Editing a nanobody against a bacterial sigma factor

The target is a putative RNA polymerase ECF-subfamily sigma factor from Micrococcales.

Target sequence: MARQSKAERDAAFTAFMTDATPSLLRTAWLLTGSTDRSQELVQAAFVKTYAAWPKVRSESALAYARRVLVNQKTDTWRKTSREVTVDDVPEHEIRPDNKVEHRDQILRMLDLLPRQQRTIVVLRYYQDLSEQQVADLLGISVGSVKSAGSRGLATLRTAHTSAEGSQR

Starting nanobody, numbered sequentially rather than by an antibody scheme: DVQLVESGGGLVQAGGSLRLSCAASGFTFSTLVEYWGRQAPGKGREWVSGIWQFLDKTYYADSVKGRFTISRDNAKNTLYLQMNNLKPEDTALYYCARLLLDLGGEIYWGQGTQVTVSS

Predicted complex (target, then binder):
């Protein structure tokens, strides 16, 4: 590899972070349901990606960071701080109501899934990765991705239908 | 909402100094990166200096290293750029930016402050 100056390396990594952060935060948030945990996971993924930067090709940097993010072991069961839910949002802080309600519904539905099914559904359908890409990322068979994804979607469809019926 | 306001620009003779400030207001979400960029007339944007909060490191473009110093005051939520030994080629609109770790992962820009270095 041609050597980059430190300034060139740091500029390139800054541009990468600028482009990648929205996608990585969304992925982390869909996996964890927690703003604080999502921030920690994205930061940790960037630390590891920066450490590996001389080996990471620019065209694959997002895939590398996403793999680190998704496969990052939670080094604890849960943080001592509780996961923030919509119920923790003060009523007097006004945001576009549709966005808040939509996010709450998505998280409540994803919470119905076992961890592996949730991960596969998020990667397949929110990040639009192929079954093969997800299998490679998680280190499992394509068959396992297909099976867990199918079960996850079935659970979500059932929950969505029940929620609509209950409102009326 | 996050609002970034730069100040401290102006006209200065070559060899002189200026200190730029970028005050942030609005909210307290974590910041991933803060930096200063600049844009000279008719040229593209240039990255000047930055602070990477997740690594607690400061970074400088080669063209300003040794002359510019970036810092911040956490209590005032303000980013600074101390510019010494200014040269005519440092003439540009200087702007600050913050890459936030909110749910959107948005980058926020200031309006910029003009620095003009006369020979």
């Amino acid at each position: 590899m041609a050597r980059q100056s430190k300034a060139e390396r740091d500029a390139a990594f800054t541009a990468f972070m600028t482009d990648a952060t929205p996608s990585l935060l969304r992925t982390a948030w869909l996996l964890t349901g927690s703003t604080d945990r999502s921030q920690e996971l994205v930061q940790a993924a960037f630390v590891k990606t920066y450490a590996a930067w001389p080996k990471v090709r620019s065209e694959s940097a997002l895939a590398y960071a996403r793999r680190v993010l998704v496969n990052q072991k939670t080094d604890t069961w849960r943080k001592t701080s509780r996961e923030v839910t919509v119920d923790d949002v003060p009523e007097h802080e006004i945001r576009p109501d549709n966005k808040v309600e939509h996010r709450d519904q998505i998280l409540r539905m994803l919470d119905l899934l076992p961890r592996q099914q949730r991960t596969i559904v998020v990667l397949r359908y929110y990040q639009d990765l192929s079954e093969q890409q997800v299998a490679d990322l998680l280190g499992i068979s394509v068959g396992s991705v297909k099976s867990a994804g199918s079960r996850g979607l079935a659970t979500l469809r059932t929950a969505h239908t029940s929620a609509e019926g209950s409102q009326r | 909402d996050v609002q970034l306001v730069e100040s401290g620009g102006g006209l200065v003779q070559a060899g002189g100094s200026l200190r730029l400030s970028c005050a942030a207001s609005g909210f307290t979400f974590s910041t991933l990166v803060e930096y200063w960029g600049r844009q000279a007339p008719g040229k593209g944007r240039e990255w000047v200096s930055g602070i990477w909060q997740f690594l607690d490191k400061t970074y400088y473009a080669d063209s300003v290293k040794g002359r510019f110093t970036i810092s911040r005051d956490n209590a005032k939520n303000t980013l600074y750029l101390q510019m010494n030994n200014l040269k005519p080629e440092d003439t540009a609109l200087y702007y600050c930016a913050r890459l936030l770790l909110d749910l959107g992962g948005e980058i926020y820009w200031g309006q910029g402050t003009q620095v003009t270095v006369s020979s």

No experiment stands behind the structures or binding outcomes here; all are predictions.

The first step changes the binder from F to I at position 54, in CDR2, and from L to V at position 101, in CDR3. F54 rests against target M17, Q43, F46 and V47, and L101 against target L25, Q39 and Q43. Carrying both edits, the binder forms a weaker predicted interaction than its parent sequence, the starting nanobody. The variant cannot be placed reliably, so its contacts are unknown. Smaller, beta-branched side chains may fit poorly, but either edit could be responsible. Neither is kept.

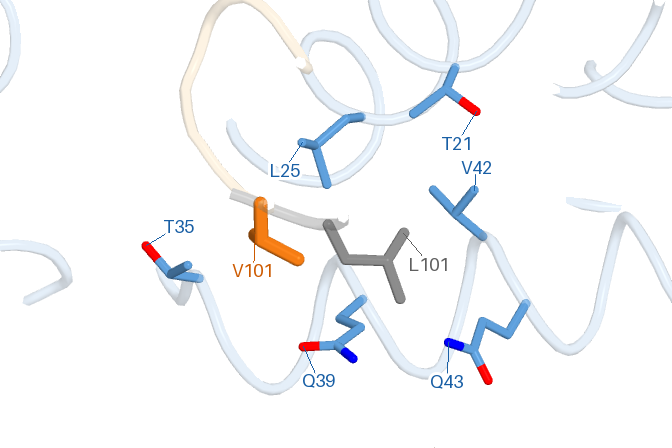
L to V at position 101, with the old side chain gray, the new one orange, and target residues including L25, Q39 and Q43 blue. Each close-up shows one of several predicted models, with close polar atoms joined by dashes; the description keeps to bonds found in a majority of the models.

Consider next L to A at position 99, where the CDR3 leucine lies against target M17, T18 and T21. Relative to the parent sequence, predicted affinity is lowered. No dependable complex emerges, but alanine probably leaves bare the nonpolar surface that leucine covers. L99 stays.

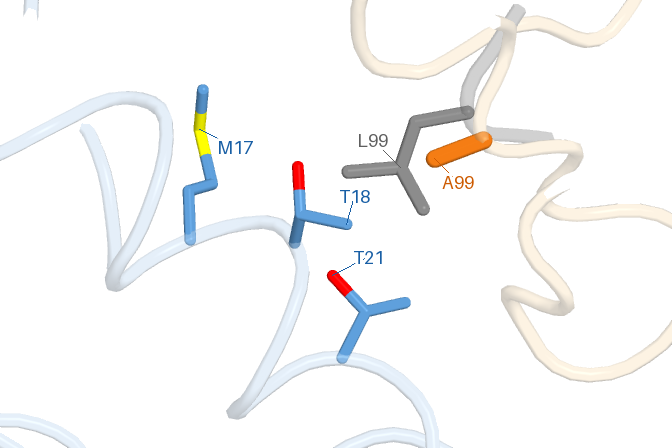
L to A at position 99, with target M17, T18 and T21.

The third step pairs S to G at position 30, in CDR1, with D to N at position 102, in CDR3. Both original residues only graze target Q39. These edits leave predicted affinity about as it is. N102 still grazes Q39, G30 has no lasting contact, and binder L99 loses its packing against target T21. Neither original side chain seems essential, and the parent sequence stands.

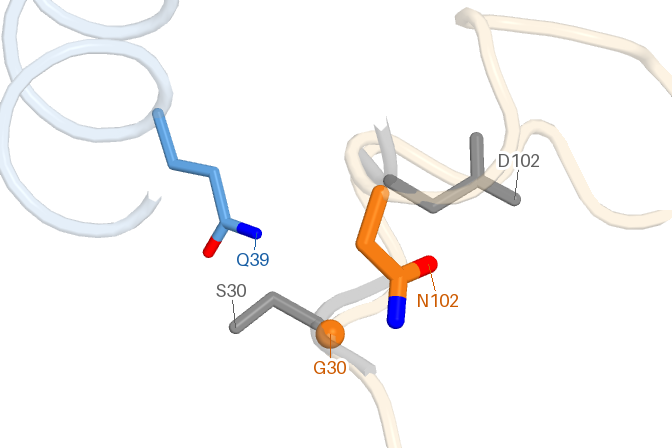
S to G at position 30 and D to N at position 102, with target Q39.

The next edits are F to M at position 29, a CDR1 site with no consistent target contact, and G to D at position 105, where CDR3 brushes target T21, P22 and L25. Carrying them, the binder is expected to bind more weakly than the parent sequence. Its placement is uncertain. There may be little room for a side chain at 105, or F29 may support its own loop. Both edits are dropped.

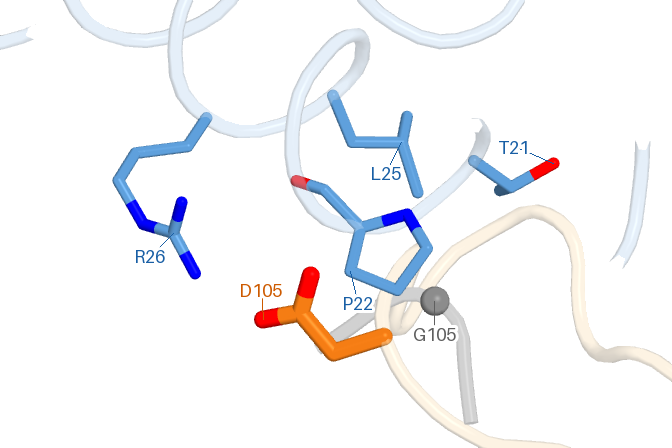
G to D at position 105, overlaid on the parent pose beside target T21, P22, L25 and R26.

Consider Y to D at position 59, whose CDR2 ring leans on target D10. Predicted affinity falls below that of the parent sequence. Without a trustworthy pose the reason is an inference, but the edit removes a broad packing surface and could bring two negative charges together. Y59 is retained.

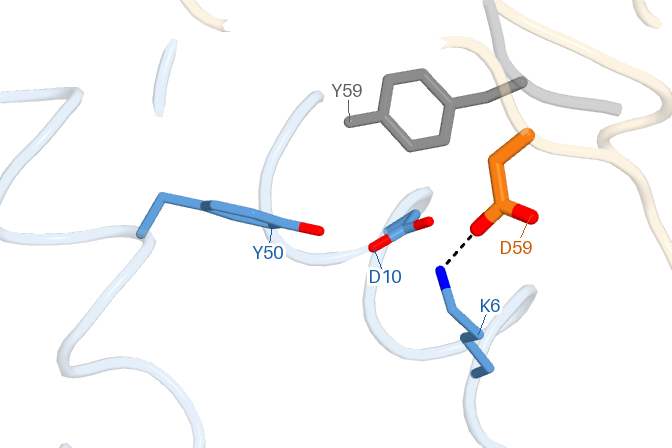
Y to D at position 59, with target K6, D10 and Y50.

The sixth step makes F to W at position 54, where phenylalanine meets target M17, Q43, F46 and V47. This edit weakens predicted affinity and is discarded. The new contacts are unresolved, though the larger indole plausibly crowds the target helices that carry these residues.

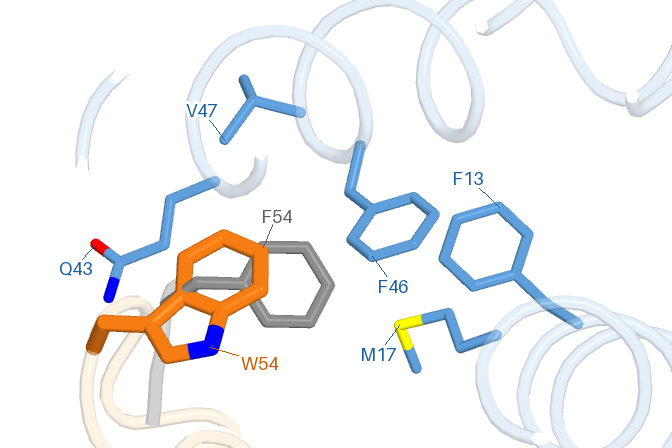
F to W at position 54, overlaid on the parent pose near target M17, Q43, F46 and V47.

Next comes L to Y at position 101, replacing the leucine that touches target L25, Q39 and Q43. With tyrosine, the binder forms a weaker modelled interaction than the parent sequence does. No clear binding geometry results. A long, rigid ring may fit this surface less well than leucine's flexible, forked side chain, and L101 remains.

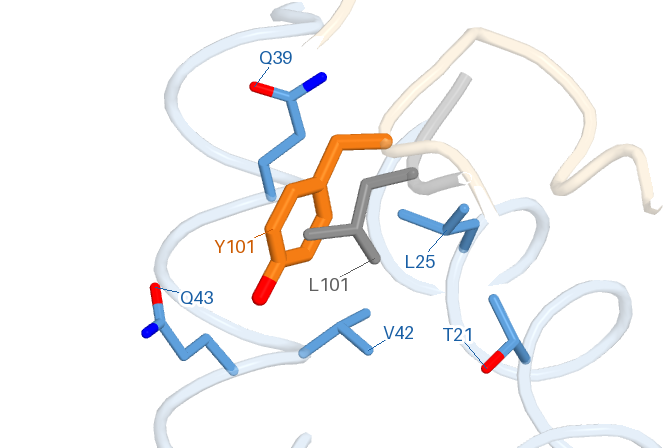
L to Y at position 101, with target residues including L25, Q39 and Q43.

Now take L to T at position 101 together with G to V at position 105. The leucine contacts target L25, Q39 and Q43, while the glycine skims target T21, P22 and L25. Computed affinity is lower than for the parent sequence, and the pair is set aside. The pose is unreliable and the effects cannot be separated: threonine may offer too little nonpolar reach, and valine may crowd the target or strain the loop.

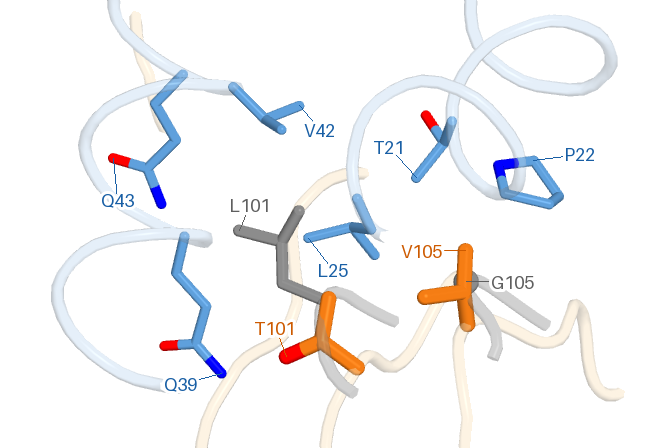
L to T at position 101 and G to V at position 105, overlaid on the parent pose near target T21, P22, L25 and Q39.

The ninth step makes V to Y at position 33, a CDR1 residue that sits against target M17. The edit reduces expected affinity, so V33 stays. Tyrosine's contacts cannot be established, but a space that suits compact valine may well be too tight for an aromatic ring.

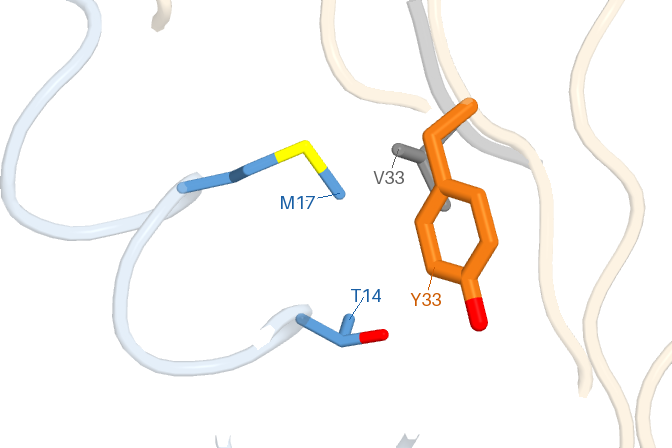
V to Y at position 33, overlaid on the parent pose beside target T14 and M17.

The following step combines S to E at position 30, at the fringe of target Q39, with L to V at position 101, which touches target L25, Q39 and Q43. Carrying these edits, the binder has a weaker predicted interaction than the parent sequence, and neither is adopted. There is no reliable structure to inspect. Every variant so far that replaces L101 fares worse, which points toward the valine without clearing the glutamate.

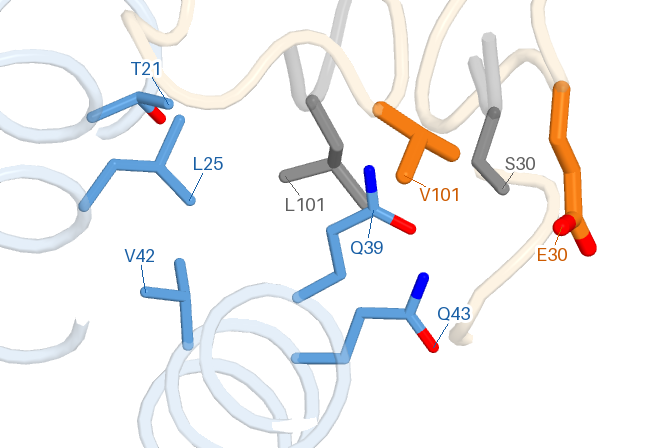
S to E at position 30 and L to V at position 101, overlaid on the parent pose near target L25, Q39 and Q43.

Consider W to I at position 52 with L to Y at position 103. W52, in CDR2, packs against target D10, F13, M17 and Y50 and hydrogen-bonds to target T14; L103, in CDR3, makes no persistent contact. Relative to the parent sequence, predicted affinity is raised greatly, and this variant becomes the new parent sequence.

I52 packs only against target D10, and Y103 has no steady partner. Elsewhere, binder V33 gains target T14, framework W47 gains target A7, and binder L55 gains target F13, while binder L99 and L101 lose target T21 and Q43, respectively. Removing the bulky indole may let its neighbours settle against the target's first helix, although a contribution from Y103 cannot be excluded. A residue with many contacts can evidently still be worth replacing.

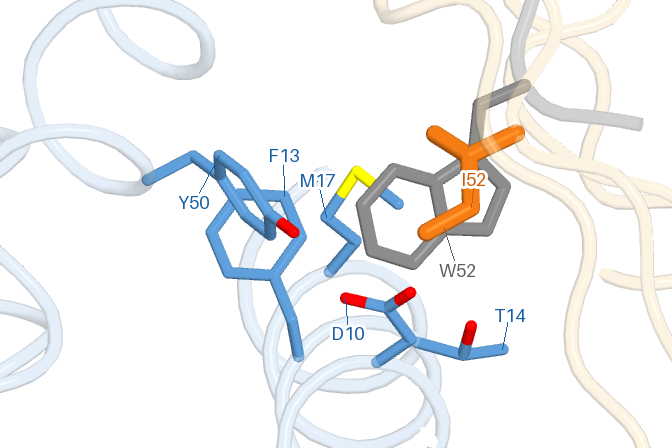
W to I at position 52, with target D10, F13, T14, M17 and Y50.

The twelfth step makes T to I at position 58 and D to N at position 102. In the current parent sequence, T58 of CDR2 lightly touches target D10, and D102 hydrogen-bonds to target Q39. The pair leaves predicted affinity roughly unchanged and is not kept. I58 has no stable contact, and N102 only brushes target L25 and Q39, suggesting that both positions are peripheral.

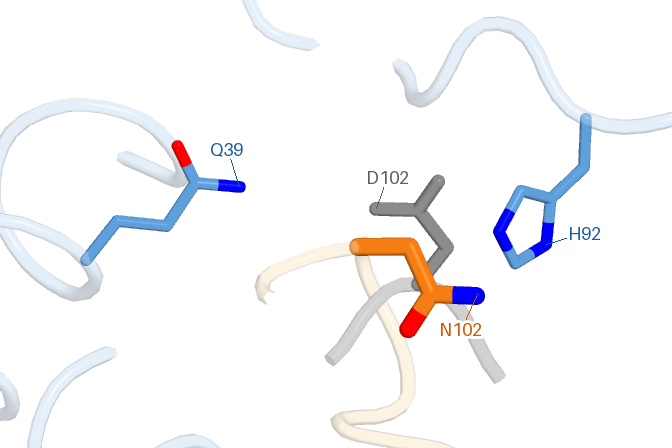
D to N at position 102, with target Q39 and H92.

D to N at position 102 then appears alone, replacing the hydrogen-bond partner of target Q39. Carrying it, the binder forms a predicted interaction that about matches that of the parent sequence. N102 again merely skims target L25 and Q39. The lost bond seems to be worth little, perhaps because water can take its place. D102 stays.

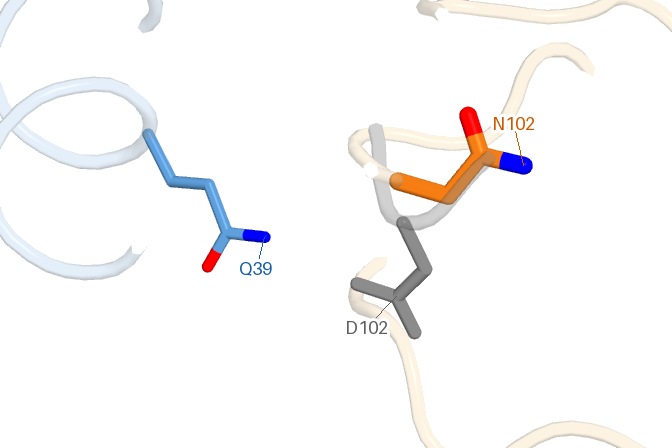
D to N at position 102, with target Q39.

Take next V to S at position 33 with G to L at position 105. V33 now rests on target T14 and M17, and G105 lies just within reach of target T21, P22 and L25. Predicted affinity drops far below that of the parent sequence, and both edits are rejected. No convincing pose is found. Serine may give up nonpolar packing while leucine intrudes where glycine fits, but the share of each is unknown.

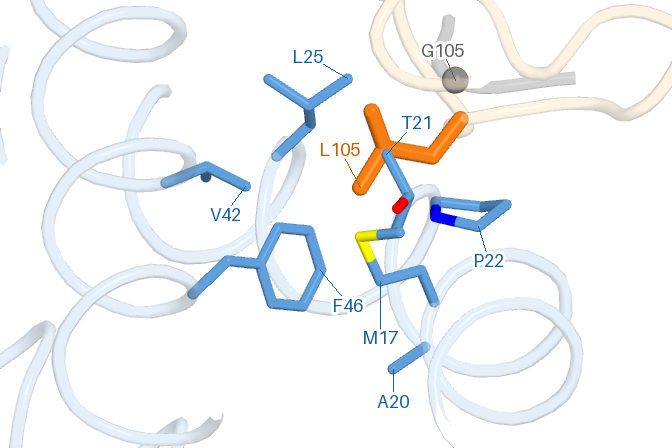
G to L at position 105, overlaid on the parent pose near target residues including T21, P22 and L25.

The fifteenth step makes E to R at position 106, reversing the charge of a CDR3 residue that grazes target P22. This edit leaves computed affinity essentially as it is and is not carried forward. R106 makes no regular contact, so charge here probably matters little.

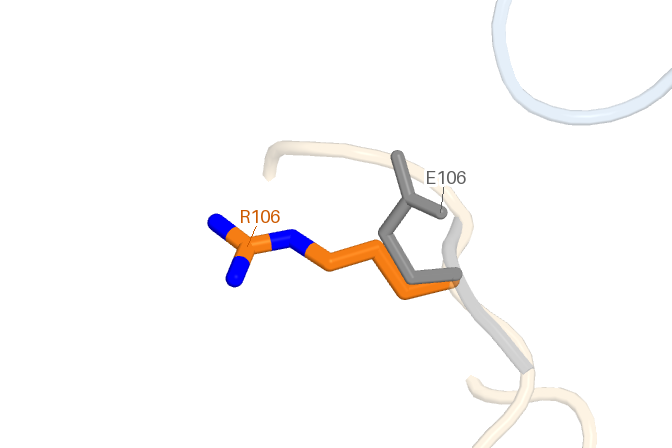
E to R at position 106, with the parent binder overlaid on the new pose and no target residue close enough to draw.

Next is F to P at position 54, replacing the ring that lies against target M17, Q43, F46 and V47. Carrying proline, the binder forms a stronger predicted interaction than the parent sequence, and the edit is kept. P54 packs only against target Q43, but binder L32 picks up target M17 and Q43, and binder L101 regains Q43. Proline may steady the CDR2 turn while making room for its neighbours. The earlier isoleucine and tryptophan offer no such backbone constraint, although both were tried with W52 still present.

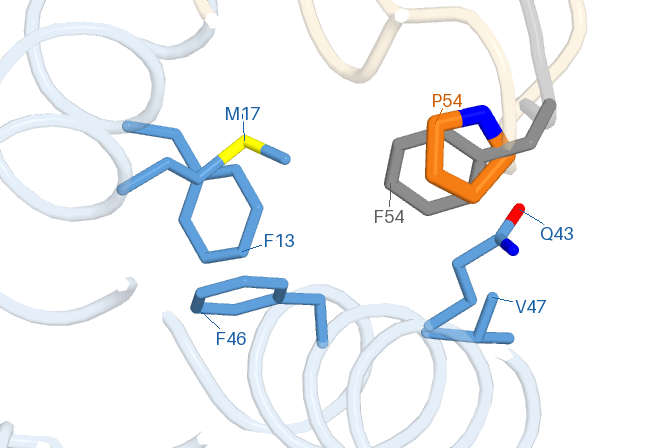
F to P at position 54, with target F13, M17, Q43, F46 and V47.

The best design overall carries W to I at position 52, F to P at position 54 and L to Y at position 103, and is predicted to bind far better than the starting nanobody, with a confidently modelled interface.

Final sequence: DVQLVESGGGLVQAGGSLRLSCAASGFTFSTLVEYWGRQAPGKGREWVSGIIQPLDKTYYADSVKGRFTISRDNAKNTLYLQMNNLKPEDTALYYCARLLLDYGGEIYWGQGTQVTVSS

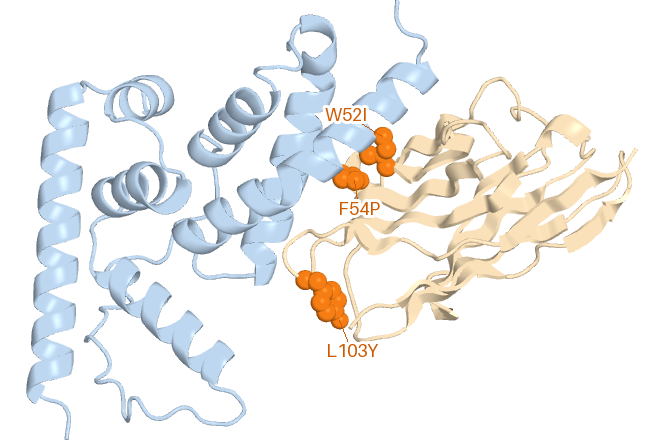
The final complex, with the target pale blue, the binder pale orange and the side chains that differ from the start as orange spheres.

The predictions favor a largely nonpolar binder surface laid across the target's helices. Binder L32, V33, I52 and L99 gather around target M17, with Y35 and I107 covering target T14 and T18, respectively. Binder L55 meets target F13, V47 and Y50, and binder L101 meets target L25, Q39 and Q43. The binder's aromatic W47 and Y59 lie over target A7 and A11, and Y59 also hydrogen-bonds to target T14.

Within the binder, the favored choices are compact valine at 33, proline at 54, tyrosine at 59, leucines at 99 and 101, and isoleucine at 52, tested only alongside Y103. Positions 58, 102 and 106 tolerate the edits tried without gain. The predictions argue against large aromatic rings at 33, 54 and 101, trimming 99 to alanine, aspartate at 59 and, on the evidence of paired edits alone, adding a side chain to G105.